User: The target is the Pol polyprotein of Plakobranchus ocellatus, possibly a single domain of it.

Target sequence: MAHADFRPPDYLSLQGNVAENWKSWYQQFQNFLTAKEADHKPDTVKIAMLLNCLGPESLERYNNFEFTGEEDRTSYATVIQKFERHYLGMKRTVFSRYQFWTCVKEEGRPF

Starting binder: GESAEEIRRRILEAFKFNARMFKVLFKLFMEAVKKRREKRKKKEEEDDDDEDEEEEEEEEIRETLEDLIEFMMDFIARQLYFAYQLAKRMDRS

Folding the sequences together gives this model.
Amino acid sequence: MAHADFRPPDYLSLQGNVAENWKSWYQQFQNFLTAKEADHKPDTVKIAMLLNCLGPESLERYNNFEFTGEEDRTSYATVIQKFERHYLGMKRTVFSRYQFWTCVKEEGRPF
Amino acid sequence: GESAEEIRRRILEAFKFNARMFKVLFKLFMEAVKKRREKRKKKEEEDDDDEDEEEEEEEEIRETLEDLIEFMMDFIARQLYFAYQLAKRMDRS
């Protein structure tokens, strides 16, 4: 049974419980990769899909990640681990300017 | 609901995100190509050189670039469609 036309997930919400949002978002993203038959694509393509689907706030977070010594920034698994460590360690946040994007997402989805 | 000023701001933010994404993806792709070529260079120093293997690697690089471009084109098309829809809403008044 084909589900090849799944839409990409909405941007990750930084509102409320970010750790729970990450878990839910990541499941949706994994389903999206599978629906696009992208699980076997090169890591650089999967990272591109990841960053695009995550949105601008997470792209800025990505730009601030430090990849030390033996860590490979071209490895999809390594990039996922960086995001997981960061977002699963966050406490629930209070209002911030980044919440503007997540609130707009709830009213309607531009993409 | 949104004012014309807010719609213009959202369109501008989307284009800024596109520009940042292209920069990041280009750097990432070039870094991945560099790593593949460094790995082949080390193999040549340890084993006999194989021209068929080099051609296959260059084809894989090209295919990866084509996949990346295809994804980015789809993303750009959706962003342009969103901006077009927002621009239409501004022209209704």
């Amino acid at each position: 049974m084909a589900h090849a036309d799944f839409r990409p997930p909405d941007y990750l919400s930084l509102q409320g419980n970010v750790a729970e949002n990450w878990k839910s978002w990541y499941q949706q993203f994994q389903n999206f990769l599978t629906a696009k038959e992208a699980d076997h694509k090169p890591d650089t393509v999967k990272i591109a899909m990841l960053l695009n689907c995550l949105g601008p706030e997470s792209l800025e977070r990505y730009n601030n990640f430090e990849f030390t010594g033996e860590e490979d920034r071209t490895s999809y698994a390594t990039v996922i681990q960086k995001f997981e460590r960061h977002y699963l360690g966050m406490k629930r946040t209070v209002f911030s300017r980044y919440q503007f994007w997540t609130c707009v997402k709830e009213e309607g989805r531009p993409f | 609901g949104e004012s014309a000023e807010e719609i213009r701001r959202r369109i501008l933010e989307a284009f800024k995100f596109n520009a940042r994404m292209f920069k990041v993806l280009f750097k990432l792709f070039m870094e991945a190509v560099k790593k593949r070529r460094e790995k082949r260079k080390k193999k040549e120093e340890e084993d006999d050189d194989d021209e068929d293997e080099e051609e296959e690697e260059e084809e894989e690089i090209r295919e990866t670039l084509e996949d990346l471009i295809e994804f980015m084109m789809d993303f750009i098309a959706r962003q342009l469609y969103f901006a077009y829809q927002l621009a239409k809403r501004m022209d209704r008044s």

Model: Every structure and binding effect described here is computed rather than measured.

User: The first variant carries Arg9→His and Met21→Leu in the binder's first helix and Phe75→Asn in its second. Arg9 has no steady contact, Met21 packs against target Leu51, Asn52 and Leu59, and Phe75 against target Asn52. What happens?

Model: Predicted affinity increases, and this variant becomes the template. Leu21 keeps methionine's partners, Asn75 hydrogen-bonds to target Asn52, and His9 makes no lasting contact. Pairing two amides may help, as may the less flexible leucine, but neither is tested alone.

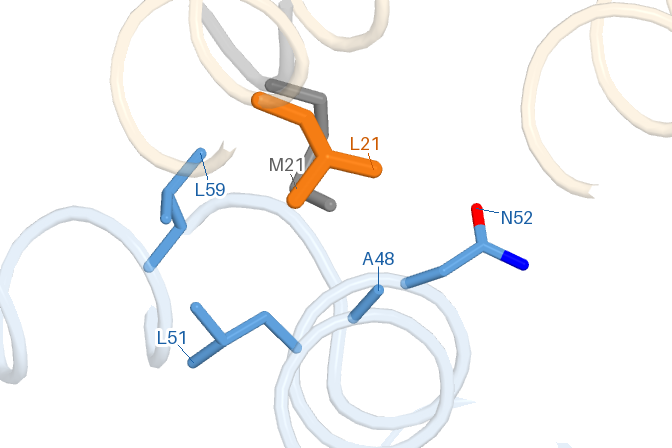
Met21→Leu near target Leu51, Asn52 and Leu59, with the old side chain gray, the new one orange and target residues blue. The close-ups each come from a single predicted structure, whose polar contacts are dashed; the description keeps to bonds found in a majority of the models.

User: What about Glu5→Ala, Arg20→Lys and Glu31→Ala, all in the first helix? Glu5 has no stable partner, Arg20 grazes target Leu59 and Glu60, and Glu31 rests on target Arg73 and Thr74.

Model: Predicted affinity is about the same, so the template stays. Lys20 keeps the charge and the faint contacts, while Ala31 only brushes target Thr74. The glutamate's packing seems dispensable.

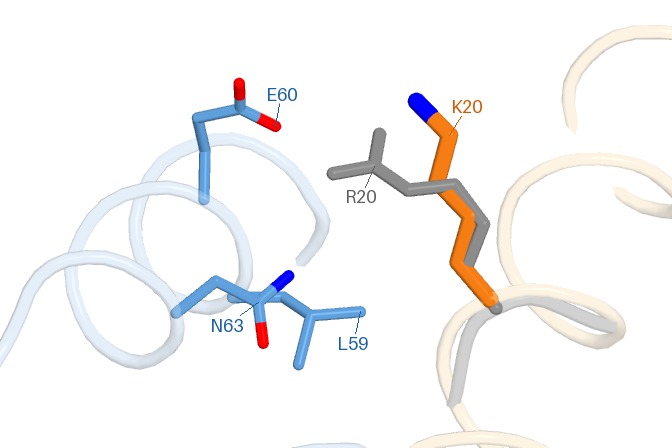
Arg20→Lys beside target Leu59, Glu60 and Asn63.

User: Next are Asp67→Ala, Leu68→Val and Phe71→Tyr in the second helix. Asp67 forms a salt bridge with target Lys41, Leu68 skims target Thr44, Val45 and Ala48, and Phe71 lies against target Ala48, Met49 and Asn52.

Model: The variant is dropped because predicted affinity decreases. Ala67 and Val68 both meet target Val45, but the salt bridge is gone. Tyr71 hydrogen-bonds to target Asn52 and loses target Ala48. A hydroxyl may suit this largely nonpolar patch poorly, though any of the three substitutions could be responsible.

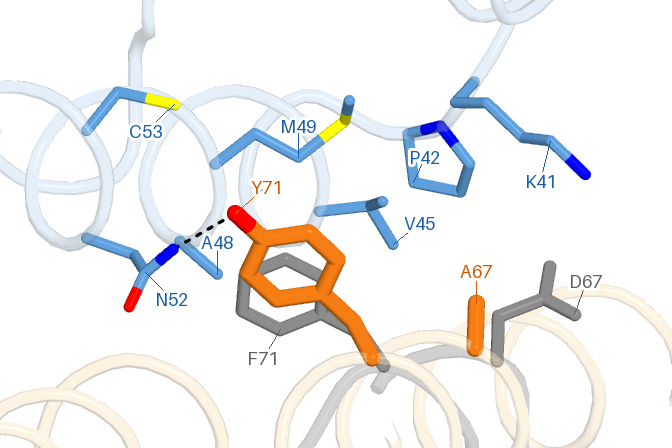
Phe71→Tyr and Asp67→Ala with target Lys41, Val45, Ala48, Met49 and Asn52.

User: And Ala32→Asp with Glu44→Ile, in the first helix? Ala32 touches target Thr74, and Glu44 has no steady contact.

Model: Here predicted affinity increases, and both substitutions carry forward. Asp32 reaches target Thr44 as well as Thr74, while Ile44 stays off the interface. Binder Lys35 gains a hydrogen bond to target Thr74, and binder Leu28 and Leu68 add packing, so the helices may sit more snugly.

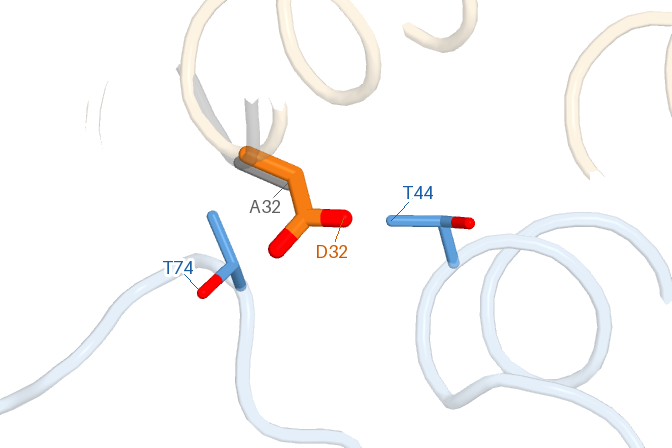
Ala32→Asp alongside target Thr44 and Thr74.

User: How do Leu28→Phe, Thr64→Leu and Asn75→Phe fare? Leu28, in the first helix, contacts target Thr44, Ile47, Arg73 and Thr74. In the second, Thr64 touches target Pro42 and Asn75 bonds to target Asn52.

Model: Predicted affinity decreases sharply, and the template is kept. The binder has no reliable modelled position, so contacts cannot explain the result. Three larger side chains together might crowd the interface, although the starting binder accommodates Phe75.

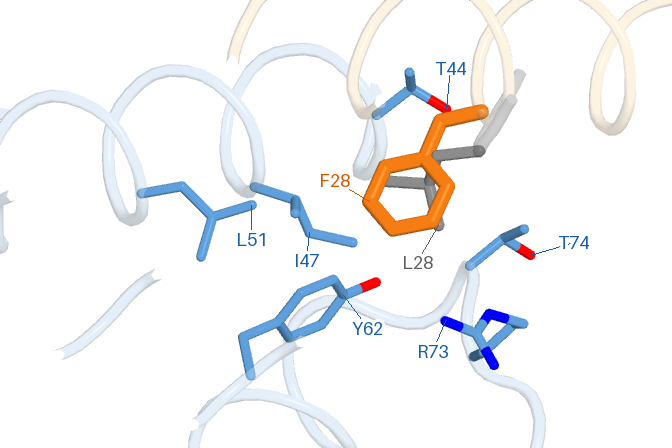
Leu28→Phe among target Thr44, Ile47, Arg73 and Thr74.

User: Now take Leu68→Val, Phe71→Tyr and Asp74→Tyr. Leu68 packs against target Val45, Phe71 against target Ala48, Met49 and Asn52, and Asp74, also in the second helix, has no regular partner.

Model: This combination decreases predicted affinity and is set aside. Val68 touches target Val45 and Ala48, Tyr71 trades target Ala48 for Phe32, and Tyr74 finds no partner. Binder Asp67 is intact this time, which casts suspicion on the shared Val68 and Tyr71.

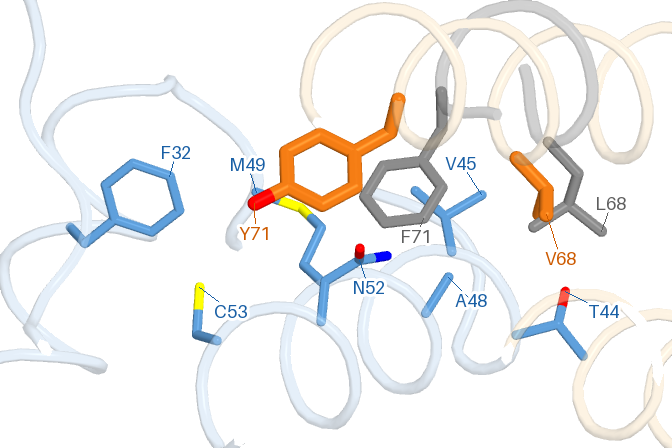
Phe71→Tyr and Leu68→Val near target Phe32, Val45, Ala48, Met49 and Asn52.

User: What follows from Val24→Ile, Asp49→Ala and Phe71→Ile? Val24, in the first helix, touches target Tyr62, Asp49 is in a loop without steady contacts, and Phe71 covers target Ala48, Met49 and Asn52.

Model: An increase in predicted affinity makes this the template. Ile24 adds target Leu59, and Ile71 keeps all of phenylalanine's partners, so a ring is apparently unnecessary. Binder Thr64 and Asp67 now meet target Val45, though binder Leu28 loses some packing. The smaller Ile71 may let the second helix settle closer, but the credit could equally belong to Ile24.

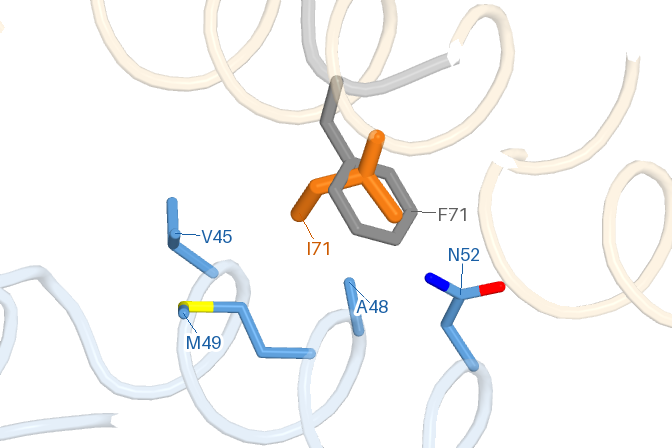
Phe71→Ile facing target Val45, Ala48, Met49 and Asn52.

User: Consider Leu28→Asp with Asp67→Trp. Leu28 lies against target Ile47 and Arg73, while Asp67 pairs with target Lys41 and touches Val45.

Model: Predicted affinity decreases steeply, and neither is kept. Asp28 gains a salt bridge to target Arg73 and a hydrogen bond to target Tyr62, but leaves Ile47. Trp67 packs against target Lys41 and Val45 without a charge pair, and binder Lys35 loses its bonds to target Asp72 and Thr74. The new polar bonds probably cannot repay the cost of burying a charge, and tryptophan's bulk may also hurt.

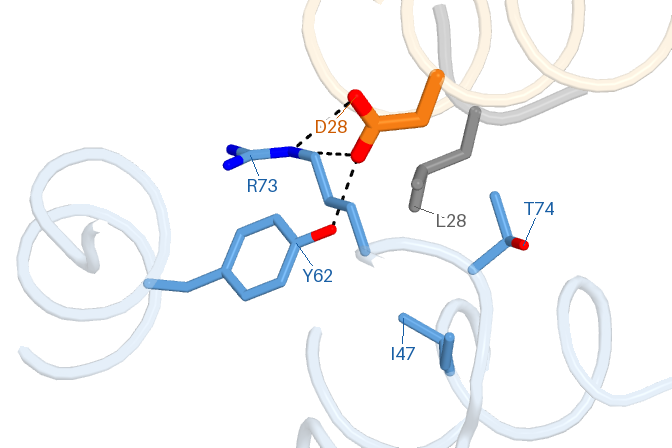
Leu28→Asp with target Ile47, Tyr62, Arg73 and Thr74.

User: What about Phe17→Tyr, Asp32→Asn and Asp67→Pro? Phe17, in the first helix, contacts target Tyr11, Gly55, Pro56 and Leu59. Asp32 now only grazes target Thr44 and Thr74, and Asp67 meets target Lys41 and Val45.

Model: With these, predicted affinity decreases, so the template stands. Tyr17 loses target Tyr11, Asn32 barely reaches target Thr44, and Pro67 retains only target Val45. Proline disrupts a helix's backbone hydrogen bonds, making it a likely contributor.

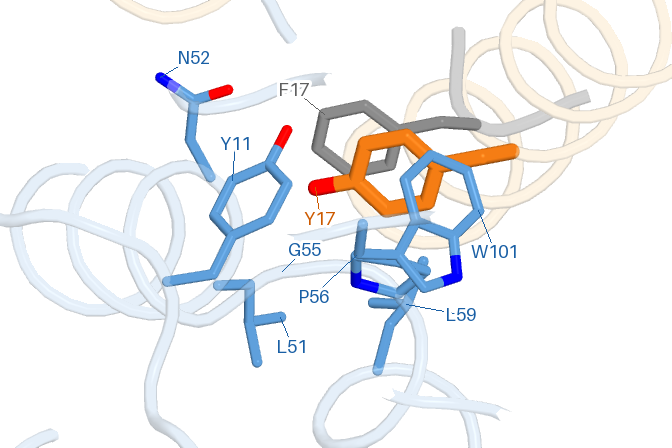
Phe17→Tyr near target Tyr11, Gly55, Pro56 and Leu59, with the old binder laid onto the new pose.

User: And Ser3→Thr, Asp67→Ala and Phe82→His? Asp67 has its salt bridge to target Lys41. Neither Ser3, near the N-terminus, nor Phe82, in the second helix, has a steady contact.

Model: Predicted affinity holds level, and the template is unchanged. Ala67 keeps target Val45, and the other two stay uninvolved. The salt bridge therefore looks expendable, although added packing by binder Phe17 and Leu28 could offset its loss.

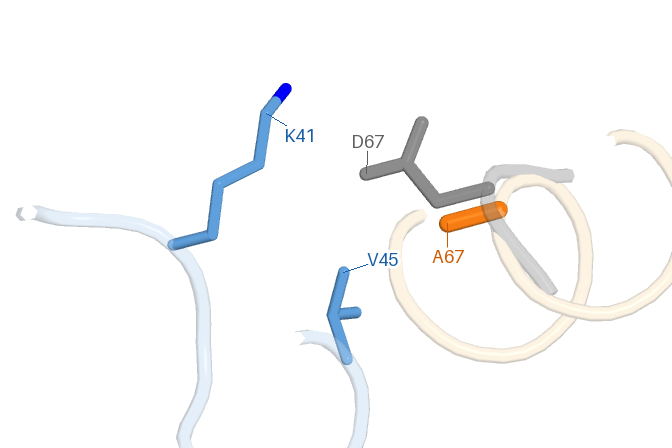
Asp67→Ala beside target Lys41 and Val45.

User: Next come Ile71→Tyr, Arg78→Gln and Arg92→Glu. Ile71 sits against target Ala48, Met49 and Asn52, Arg78 in the same helix touches target Tyr11, and Arg92, near the C-terminus, has no stable partner.

Model: Predicted affinity decreases, and the variant is discarded. Tyr71 keeps those partners and hydrogen-bonds to target Asn52, but binder Thr64 and Asp67 lose target Val45, and Gln78 loses target Tyr11. Tyrosine may push the helix outward. Predicted affinity falls in all three Tyr71 variants, though each has other substitutions.

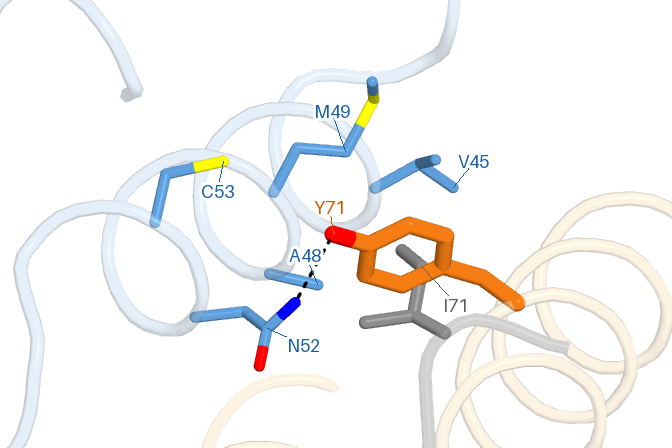
Ile71→Tyr against target Val45, Ala48, Met49 and Asn52.

User: How about Leu28→Phe with Glu60→Ala? Leu28 touches target Ile47 and Arg73, and binder Glu60, in the second helix, touches target Pro42.

Model: There is little change in predicted affinity, so the template remains. Phe28 packs against target Thr44, Ile47 and Thr74, while Ala60 loses its contact. Binder His9 and Arg10 reach target Phe100, but binder Leu21 and Thr64 shed packing. Phenylalanine seems to fit here, so it probably does not explain the fifth variant by itself.

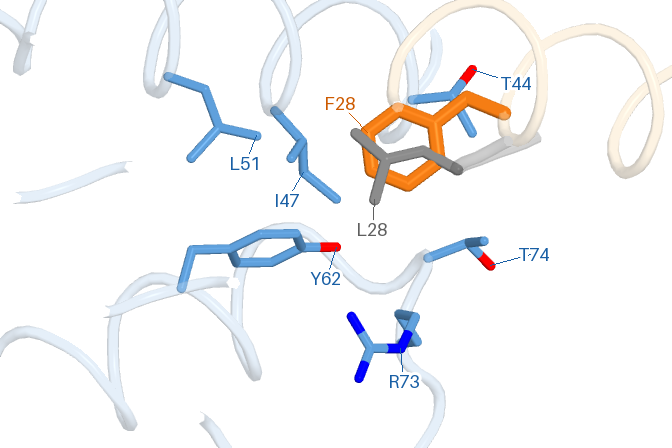
Leu28→Phe near target Thr44, Ile47, Arg73 and Thr74.

User: What do Asn18→Tyr, Glu31→Ala and Thr64→Ile do? Asn18, in the first helix, has no steady contact, Glu31 touches target Thr74, and Thr64 meets target Thr44 and Val45.

Model: They increase predicted affinity and all enter the template. Ile64 covers target Pro42, Thr44 and Val45, and binder Phe17 and Leu28 gain packing. Tyr18 has no partner and Ala31 hardly any. Isoleucine is the likeliest contributor, keeping threonine's branching while offering more nonpolar surface.

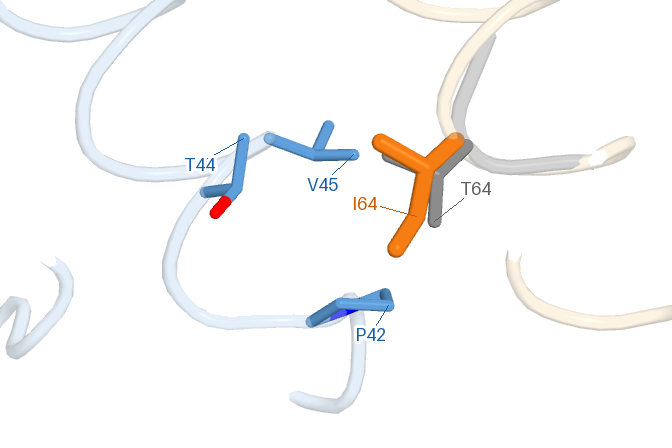
Thr64→Ile with target Pro42, Thr44 and Val45.

User: Now Phe17→Leu, Leu28→Val and Leu68→Thr. Phe17 spans target Tyr11, Asn52, Gly55, Pro56 and Leu59, Leu28 meets target Thr44, Ile47 and Thr74, and Leu68 touches target Thr44.

Model: A large decrease in predicted affinity leaves the template in place. Leu17 keeps only target Pro56, Val28 only target Ile47, and Thr68 just brushes target Ala48. Shrinking all three probably leaves the interface underfilled.

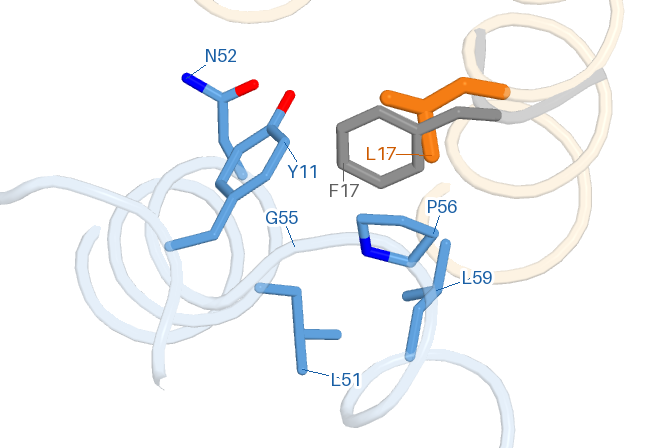
Phe17→Leu among target Tyr11, Asn52, Gly55, Pro56 and Leu59.

User: And Ile64→Tyr with Asp67→Asn? Ile64 packs against target Pro42, Thr44 and Val45, while Asp67 meets target Lys41 and Val45.

Model: Predicted affinity decreases greatly, and the pair is rejected. Tyr64 loses target Pro42, Asn67 loses the salt bridge, and binder Phe17 leaves target Tyr11. Since Ala67 is tolerated, the bulky Tyr64 is the stronger suspect.

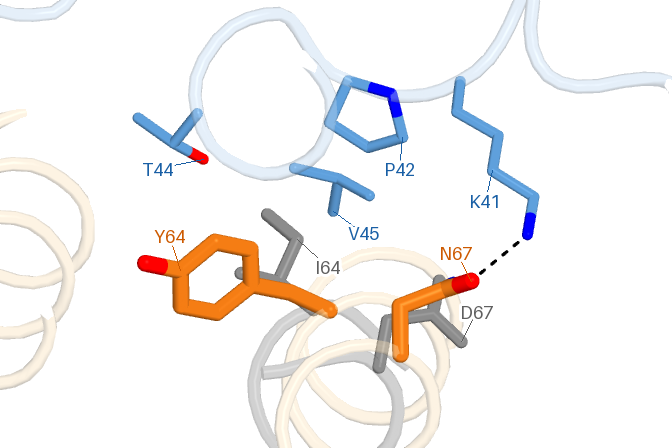
Ile64→Tyr and Asp67→Asn near target Lys41, Pro42, Thr44 and Val45.

User: What about Ile24→Tyr, Lys35→Glu and Glu60→Leu? Ile24 contacts target Leu59, Tyr62 and Asn63, Lys35 in the same helix bonds to target Asp72 and Thr74, and binder Glu60 touches target Pro42.

Model: Predicted affinity is essentially unchanged, and the template stays. Tyr24 adds a hydrogen bond to target Asn63. Glu35 still bonds to target Thr74 but places a like charge near Asp72, and Leu60 barely reaches target Pro42. Gains and losses may cancel.

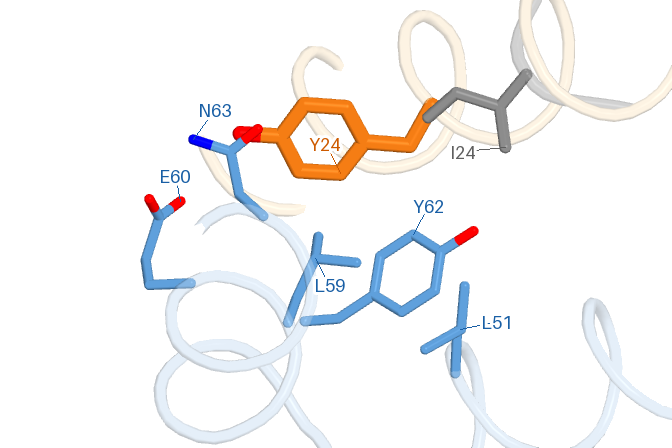
Ile24→Tyr beside target Leu59, Tyr62 and Asn63.

User: Which design is best overall, and what does this target want?

Model: The thirteenth variant is best, with a confidently modelled interface and far higher predicted affinity than the start. It combines the substitutions of the first, fourth, seventh and thirteenth variants.

Final binder: GESAEEIRHRILEAFKFYARLFKILFKLFMADVKKRREKRKKKIEEDDADEDEEEEEEEEIREILEDLIEIMMDNIARQLYFAYQLAKRMDRS

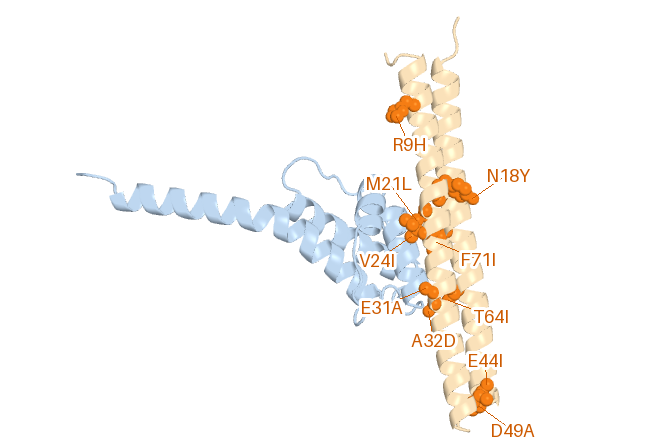
The whole final complex, with the target pale blue, the binder pale orange and side chains that differ from the start as orange spheres.

The predictions favor a well-filled nonpolar core, though substitutions come in groups and individual roles are inferred. On the binder's first helix, that means Phe17 over target Gly55 and Pro56, Leu21 and Ile24 around target Leu59, and leucine or phenylalanine at position 28 against target Ile47. On the second, they favor branched aliphatic side chains: Ile64 at target Pro42 and Val45, Leu68 near target Thr44, and Ile71 at target Ala48 and Met49.

Polar side chains suit the edges, with binder Asn75 at target Asn52 and binder Asp32 near target Thr44, while the salt bridges of binder Lys35 and Asp67 appear optional. The predictions disfavor shrinking binder positions 17, 28 and 68 together, a charge at 28, tyrosine at 64 or 71, and proline or tryptophan at 67.